Swapping side chains on a minibinder for an Mrr domain protein

The target is a restriction endonuclease type IV Mrr domain-containing protein from Thermoprotei.

Target sequence: MTTARAIYRGRLLEKRYGVLGKVARRYLEAGLSVELLHPTRHGPIHVIARGNKQVLAIEVADKPGKVGADRVKLLLEKAKLVKAKPVLVLYSEGAFLDEEARKLCEENKVKVKVVKP

Starting binder: GYRESLRVIADFRAGRISVKEFAAYALGQIAKYPDSFSEDMNEQINDLRIDIADGGISDAEVRRRLKKLLRAAIRALPEEHARIFRRMLAALQ

Co-folded model of the target and the binder:
Amino acid sequence: MTTARAIYRGRLLEKRYGVLGKVARRYLEAGLSVELLHPTRHGPIHVIARGNKQVLAIEVADKPGKVGADRVKLLLEKAKLVKAKPVLVLYSEGAFLDEEARKLCEENKVKVKVVKP
Amino acid sequence: GYRESLRVIADFRAGRISVKEFAAYALGQIAKYPDSFSEDMNEQINDLRIDIADGGISDAEVRRRLKKLLRAAIRALPEEHARIFRRMLAALQ
Repeated sequence: MTTARAIYRGRLLEKRYGVLGKVARRYLEAGLSVELLHPTRHGPIHVIARGNKQVLAIEVADKPGKVGADRVKLLLEKAKLVKAKPVLVLYSEGAFLDEEARKLCEENKVKVKVVKP
Repeated sequence: GYRESLRVIADFRAGRISVKEFAAYALGQIAKYPDSFSEDMNEQINDLRIDIADGGISDAEVRRRLKKLLRAAIRALPEEHARIFRRMLAALQ
């Protein structure tokens, strides 16, 4: 069951971080720990989630339009740096993977989640 | 503990809590033993916890995936830990 502490922390994350906080809140309320905007040489990892001996590196696409292979390649590099499984969240209405990005996600076992705002 | 889990099972059987609420509790109990499970099983536990929190997953799908994970937990854990999961599995019949 989701704890009152997790609900409270999730609301604070959403208030402070907007969409990234909304995405992180889902993992936090599921019982995982979260870290936002972890810096790397390839830019920040939007959300890191940890639980059950799993580490997830989560990229959030919060704007409509194409998500290309370059963005997926960067997610893969960031995930390697923290030994995490890559996750791509399509948060915006109209965000979509182009053909090359979709194939790259399939080939590299990137979990793609569509989350409606 | 064990007595809390028995109370949760009773609440579920009585309809006082939903299958999603029951599953969230059960998965939290299973997640206490991550060293006993394969990487794939730990991933599936997390996936179901996240799907329940996100919404959109049906009660039937929650039941199906939870039964599968309970069976796996029962197989992987010693008797003193497995016995409560057998009771949880029975409640999902």

Every structure and binding effect here is computed, and none is measured.

The first design swaps Glu43 to Thr in the binder's third helix, where the glutamate forms salt bridges with the target's Lys85 and Lys111. With this swap, the binder is predicted to hold the target less firmly. Its placement becomes uncertain, so the new contacts are unknown, but a short, neutral threonine cannot replace those charge pairs. Glu43 stays.

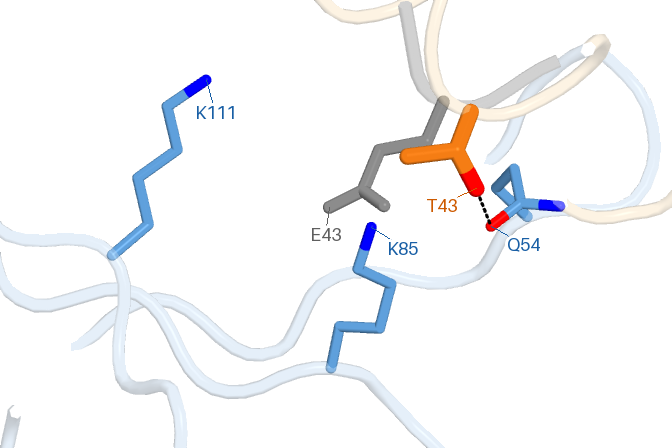
Glu43 to Thr near the target's Gln54, Lys85 and Lys111, with the old side chain in gray, the new one in orange and target residues in blue. The close-ups each come from a single predicted structure, whose polar contacts are dashed; the discussion ignores those that don't recur across predictions.

Farther along that helix, Ala53 rests against the target's Ala30. If Ala53 is changed to Val, binding is likely to be better. Valine keeps that contact and also reaches Arg26 and Glu29 on the same target helix, probably because its compact branches cover surface that alanine leaves open. This becomes the working design.

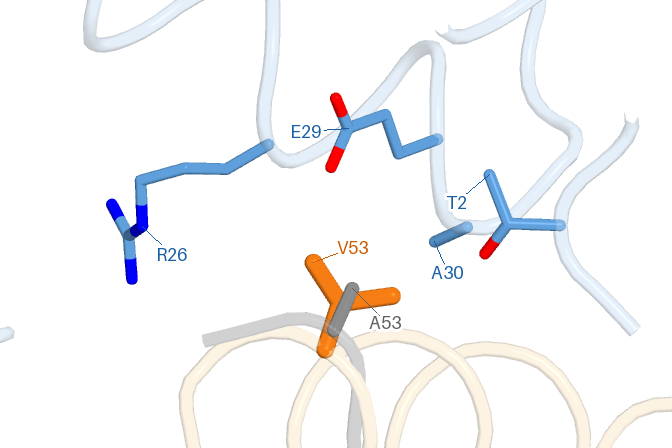
Ala53 to Val, with the target's Arg26, Glu29 and Ala30.

Next comes Asn42 to Lys, replacing a third-helix residue that hydrogen bonds to Asn52 in a target loop. In the prediction, this variant looks like a much worse binder than the working design. Lysine keeps a backbone hydrogen bond and touches the target's Gln54, but the other bond to Asn52 disappears, as does the salt bridge from the binder's Glu39 to Lys85. A long, positive side chain may sit poorly in this lysine-rich neighborhood.

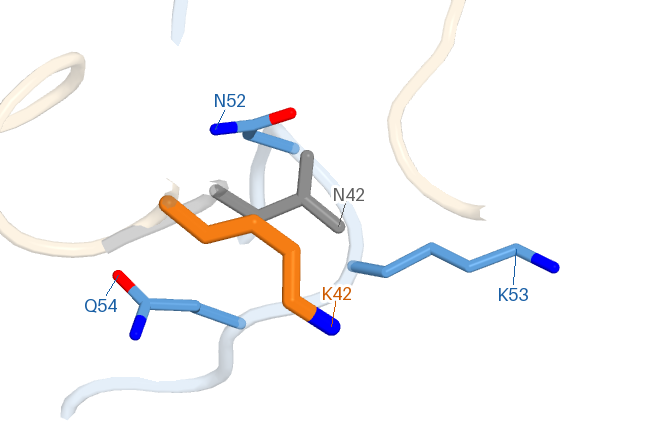
Asn42 to Lys, with the target's Asn52, Lys53 and Gln54.

Val53 to Arg replaces the valine lying against the target's Arg26, Glu29 and Ala30. The expected effect on affinity is strongly detrimental. Arginine makes a salt bridge with Glu29 but gives up Arg26 and Ala30. An exposed charge pair is apparently a poor trade for a snug fit, so valine remains.

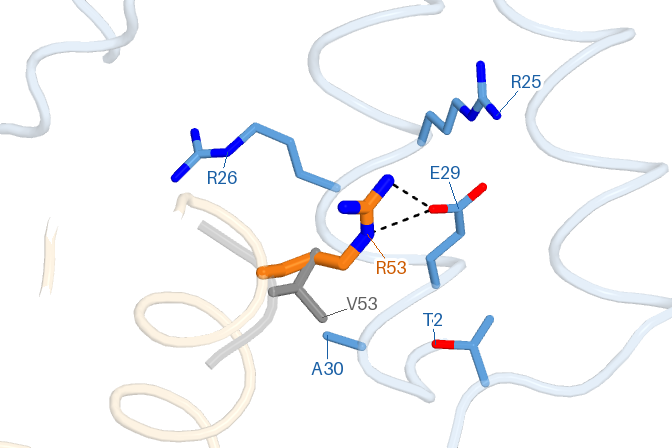
Val53 to Arg, with the target's Arg26, Glu29 and Ala30.

Ile17 to Pro alters a binder loop that only grazes the target's Met1. The swap is computed to have essentially no effect on binding. Proline makes no lasting contact with the target, which suggests that the original touch contributes little. The working design keeps Ile17.

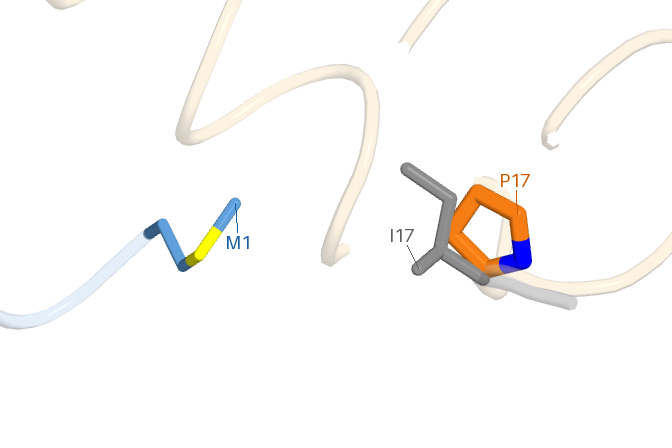
Ile17 to Pro, with the target's Met1.

Glu43 to Tyr returns to the glutamate that pairs with the target's Lys85 and Lys111. With tyrosine here, the modelled binder holds on much less firmly. The ring lies against Gln54, Leu56 and Lys85, but the salt bridges are gone. Since both a small and a large neutral replacement fall short, the negative charge is probably what matters.

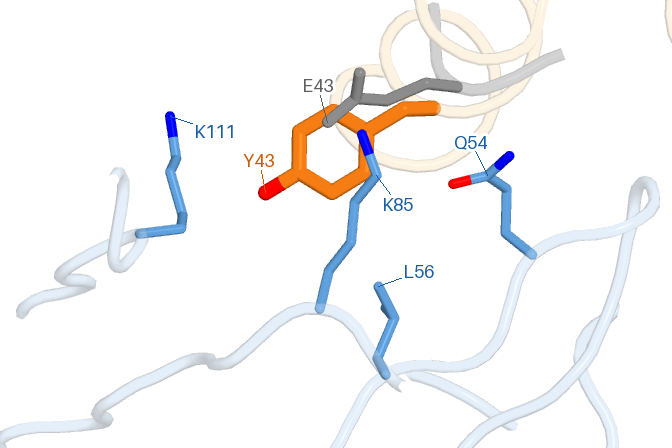
Glu43 to Tyr, with the target's Gln54, Leu56, Lys85 and Lys111.

Another design swaps Asn42 to Tyr, at the residue hydrogen bonded to the target's Asn52. If this swap is made, binding is likely to be far poorer. Tyrosine touches Asn52 and Lys53 without those hydrogen bonds. The binder's Asn46 picks up a bond to Asn52, but its Pro34 loses contact with the target loop. Together with the lysine result, this suggests that a large residue at 42 disturbs the fit around that loop.

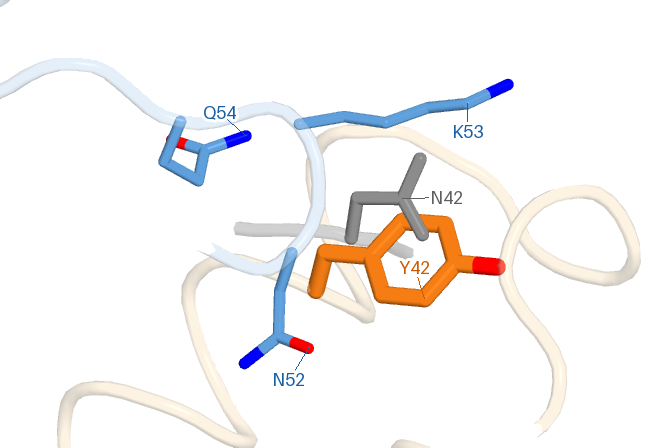
Asn42 to Tyr, with the target's Asn52, Lys53 and Gln54.

In the binder's second helix, Ala31 to Leu changes a residue that just brushes the target's Asn52. The leucine variant is predicted to be a much worse binder than the working design. Leucine presses against Asn52, while the binder's Pro34 loses its contact there. The larger, greasy side chain may crowd this polar spot, and it is not kept.

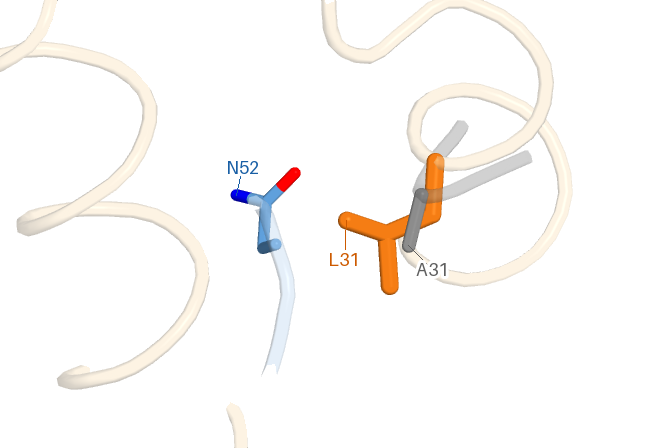
Ala31 to Leu, with the target's Asn52.

The next design combines Ala31 to Asn, at the edge of the target's Asn52, with Val53 to Tyr, against its Arg26, Glu29 and Ala30. The computed effect on affinity is highly detrimental. The binder cannot be placed reliably, so there are no trustworthy contacts to explain this. Both swaps add bulk, but either or both could be responsible, and neither is carried forward.

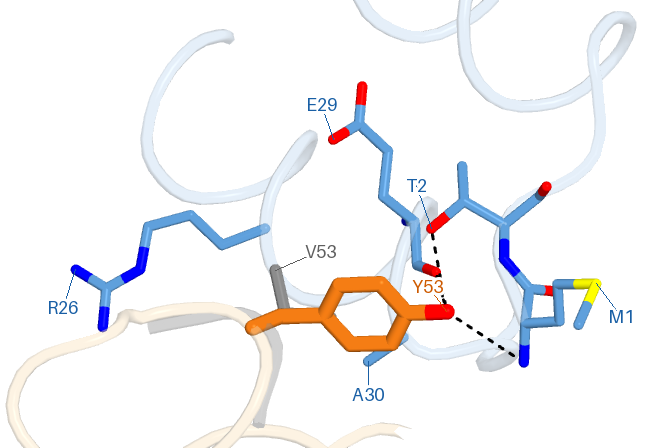
Val53 to Tyr, one of the paired swaps, with the target's Arg26, Glu29 and Ala30.

Ala31 to Lys again replaces the alanine that lightly meets the target's Asn52. The swap is predicted to be very unfavorable for binding. Here too the binder's position is uncertain. Lysine and leucine differ in chemistry but are both much bigger than alanine, so limited room is a plausible shared explanation.

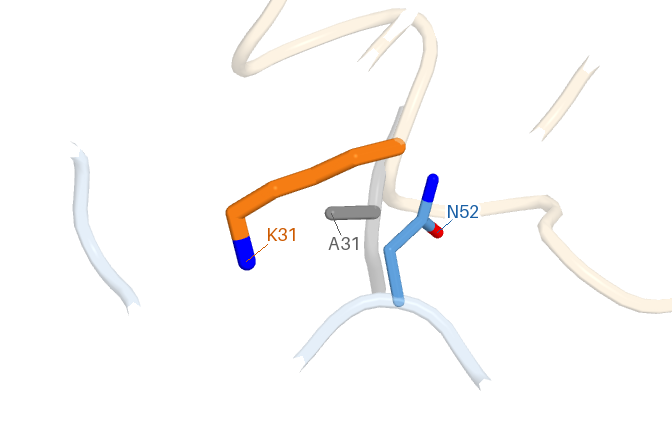
Ala31 to Lys, with the target's Asn52.

Val53 to Glu revisits the contact with the target's Arg26, Glu29 and Ala30. With glutamate, the binder is expected to grip the target far less firmly. The new residue hydrogen bonds to Thr2 and still touches Glu29 and Ala30, but it loses Arg26 and brings its negative charge close to that of Glu29. Repulsion may contribute, although arginine also does badly, so the site seems to prefer a compact nonpolar group to either charge.

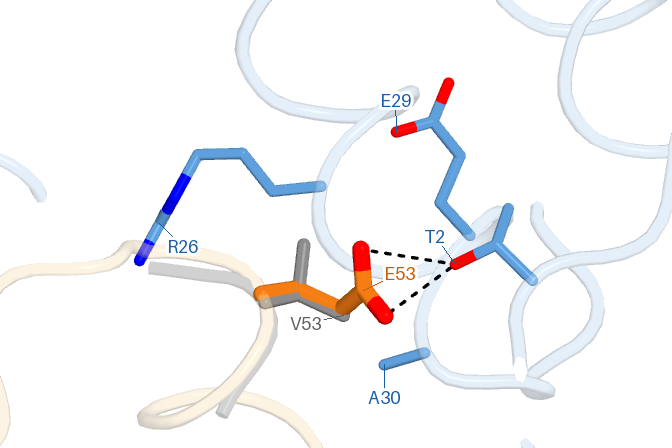
Val53 to Glu, with the target's Thr2, Arg26, Glu29 and Ala30.

Next door in the third helix, Asp54 forms salt bridges with the target's Arg26 and Lys113. If Asp54 is swapped to Glu, binding is likely to be poorer. Glutamate touches both residues but pairs its charge only with Lys113, and the binder's Glu43 loses its bridge to Lys111. The charge is unchanged, so the extra length presumably upsets the geometry. Asp54 stays in the working design.

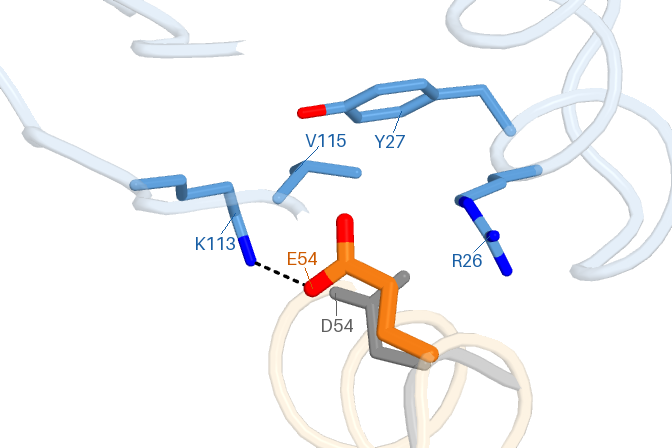
Asp54 to Glu, with the target's Arg26 and Lys113.

Asp54 to Phe replaces the same partner of the target's Arg26 and Lys113. This variant looks, by prediction, like a far better binder than the working design. The ring nestles among Arg26, Tyr27, Val89, Lys113 and Val115, spanning a target helix and the neighboring strands. Arginine and lysine have long hydrocarbon stems, and with the tyrosine and valines they offer a nonpolar patch. Burying it seems to be worth more than the lost salt bridges. Phe54 joins Val53 in the working design.

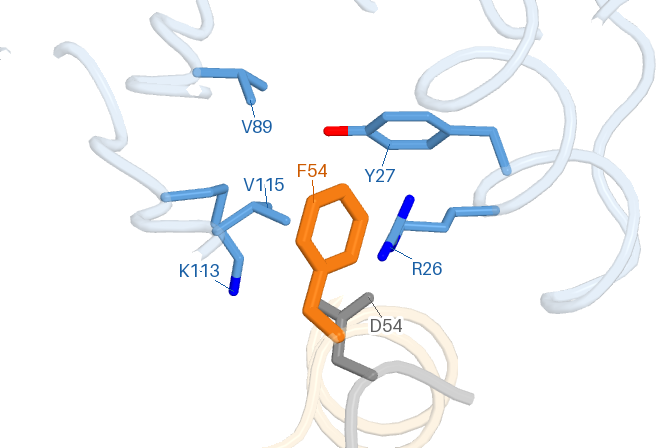
Asp54 to Phe, with the target's Arg26, Tyr27, Val89, Lys113 and Val115.

Phe54 to Ala then changes the residue sitting in that patch around the target's Tyr27 and Val115. The predicted effect on affinity is sharply detrimental. Alanine reaches only Arg26, and a new contact between the binder's Glu43 and Lys111 does not compensate. This supports the idea that phenylalanine helps by filling the patch, and that simply removing the acid is not enough.

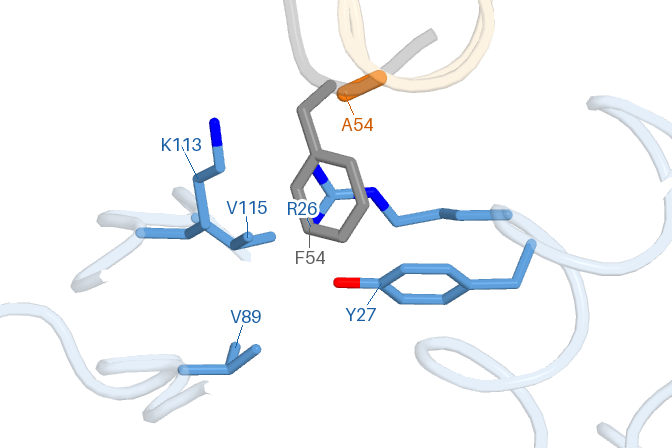
Phe54 to Ala, with the target's Arg26, Tyr27, Val89, Lys113 and Val115.

Another design pairs Ala31 to Ser with Asn46 to Thr. The alanine skims the target's Asn52, and the asparagine, in the third helix, hydrogen bonds to the backbone of its Gly51. Together the swaps are computed to be favorable for binding. Ser31 hydrogen bonds to Asn52, while Thr46 trades the backbone bond for contact with Leu32 and Gln54.

Other binder residues adjust as well. Glu39 gains a hydrogen bond to Gln54, Arg49 gains one to Asn52, and Ile50 reaches Leu32, while Asn42 loses its hydrogen bonds to Asn52. Serine may be small enough to fit where leucine and lysine struggle, and threonine's methyl group plausibly suits Leu32. Neither swap is tested alone, so the credit cannot be divided. Both enter the working design.

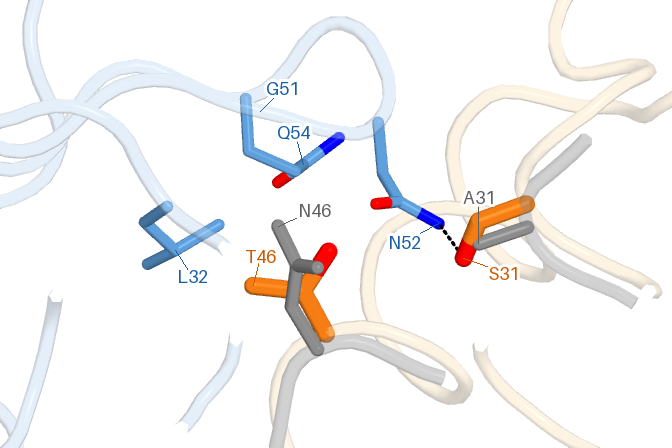
Asn46 to Thr and Ala31 to Ser, with the target's Leu32, Gly51, Asn52 and Gln54.

Glu39 to Val and Asp47 to Glu come together in the third helix. Glu39 bonds to the target's Gln54 and Lys85, and Asp47 forms a salt bridge with its Lys111. With both swaps, the binder is predicted to hold the target less firmly. Val39 hardly reaches Gln54, and Glu47 only grazes Lys111. The binder's Glu43 now touches Gln54 but loses its own bridge to Lys111. The lost charge pairs are the likely cause, though neither swap can be singled out, and both are dropped.

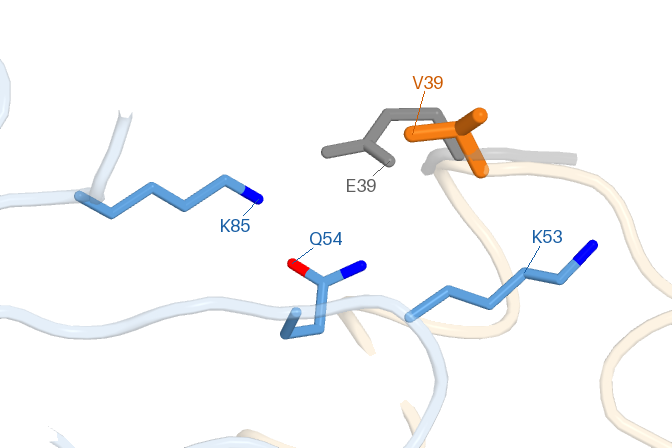
Glu39 to Val, one of the paired swaps, with the target's Lys53, Gln54 and Lys85.

Tyr25 to Ile changes a second-helix residue in faint contact with the target's Met1. If this swap is made, binding is likely to be comparable. Isoleucine sits more closely against Met1, but as with the swap at position 17, contact with this end of the target seems to matter little. Tyr25 stays.

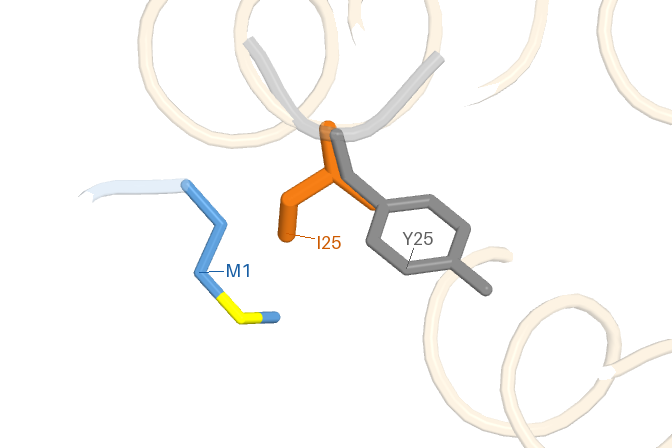
Tyr25 to Ile, with the target's Met1.

The best design overall carries Ala31 to Ser, Asn46 to Thr, Ala53 to Val and Asp54 to Phe. It is predicted to bind far better than the starting binder, and its interface is modelled with confidence.

Final binder: GYRESLRVIADFRAGRISVKEFAAYALGQISKYPDSFSEDMNEQITDLRIDIVFGGISDAEVRRRLKKLLRAAIRALPEEHARIFRRMLAALQ

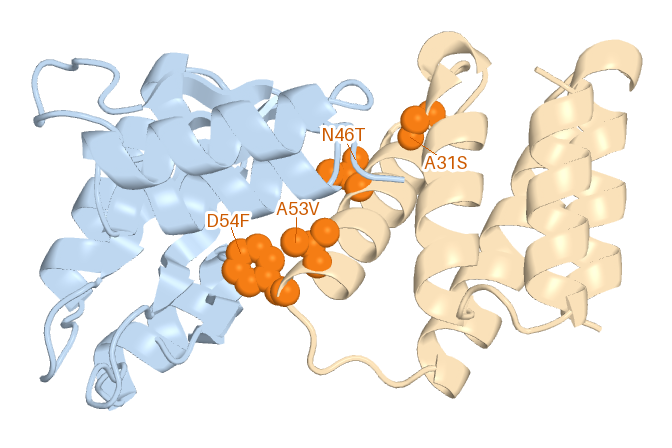
The final complex, with the target in pale blue, the binder in pale orange and the side chains that differ from the start as orange spheres.

The predictions favor a binder whose third helix offers a nonpolar end and an acidic stretch. At the nonpolar end, position 54 does best with a large ring against the target's Arg26, Tyr27, Lys113 and Val115, and position 53 with a compact valine beside Ala30. The binder's Ile50 and Thr46 extend this surface over the target's Leu32. In the acidic stretch, Glu39, Glu43, Asp47 and Asp51 meet the target's Lys85, Lys111 and Lys113, with the clearest evidence for keeping Glu43.

Around the target's Asn52 loop, the predictions favor modest polar residues: Asn42, and Ser31 in combination with Thr46. The binder's Pro34, Asp35 and Arg49 also hold this loop, although they are never varied. The things to avoid are bulk at 31 or 42, a charge at 53, alanine or an acid at 54, and loss of the acids facing the lysines. Changes near the target's Met1 are expected to offer little.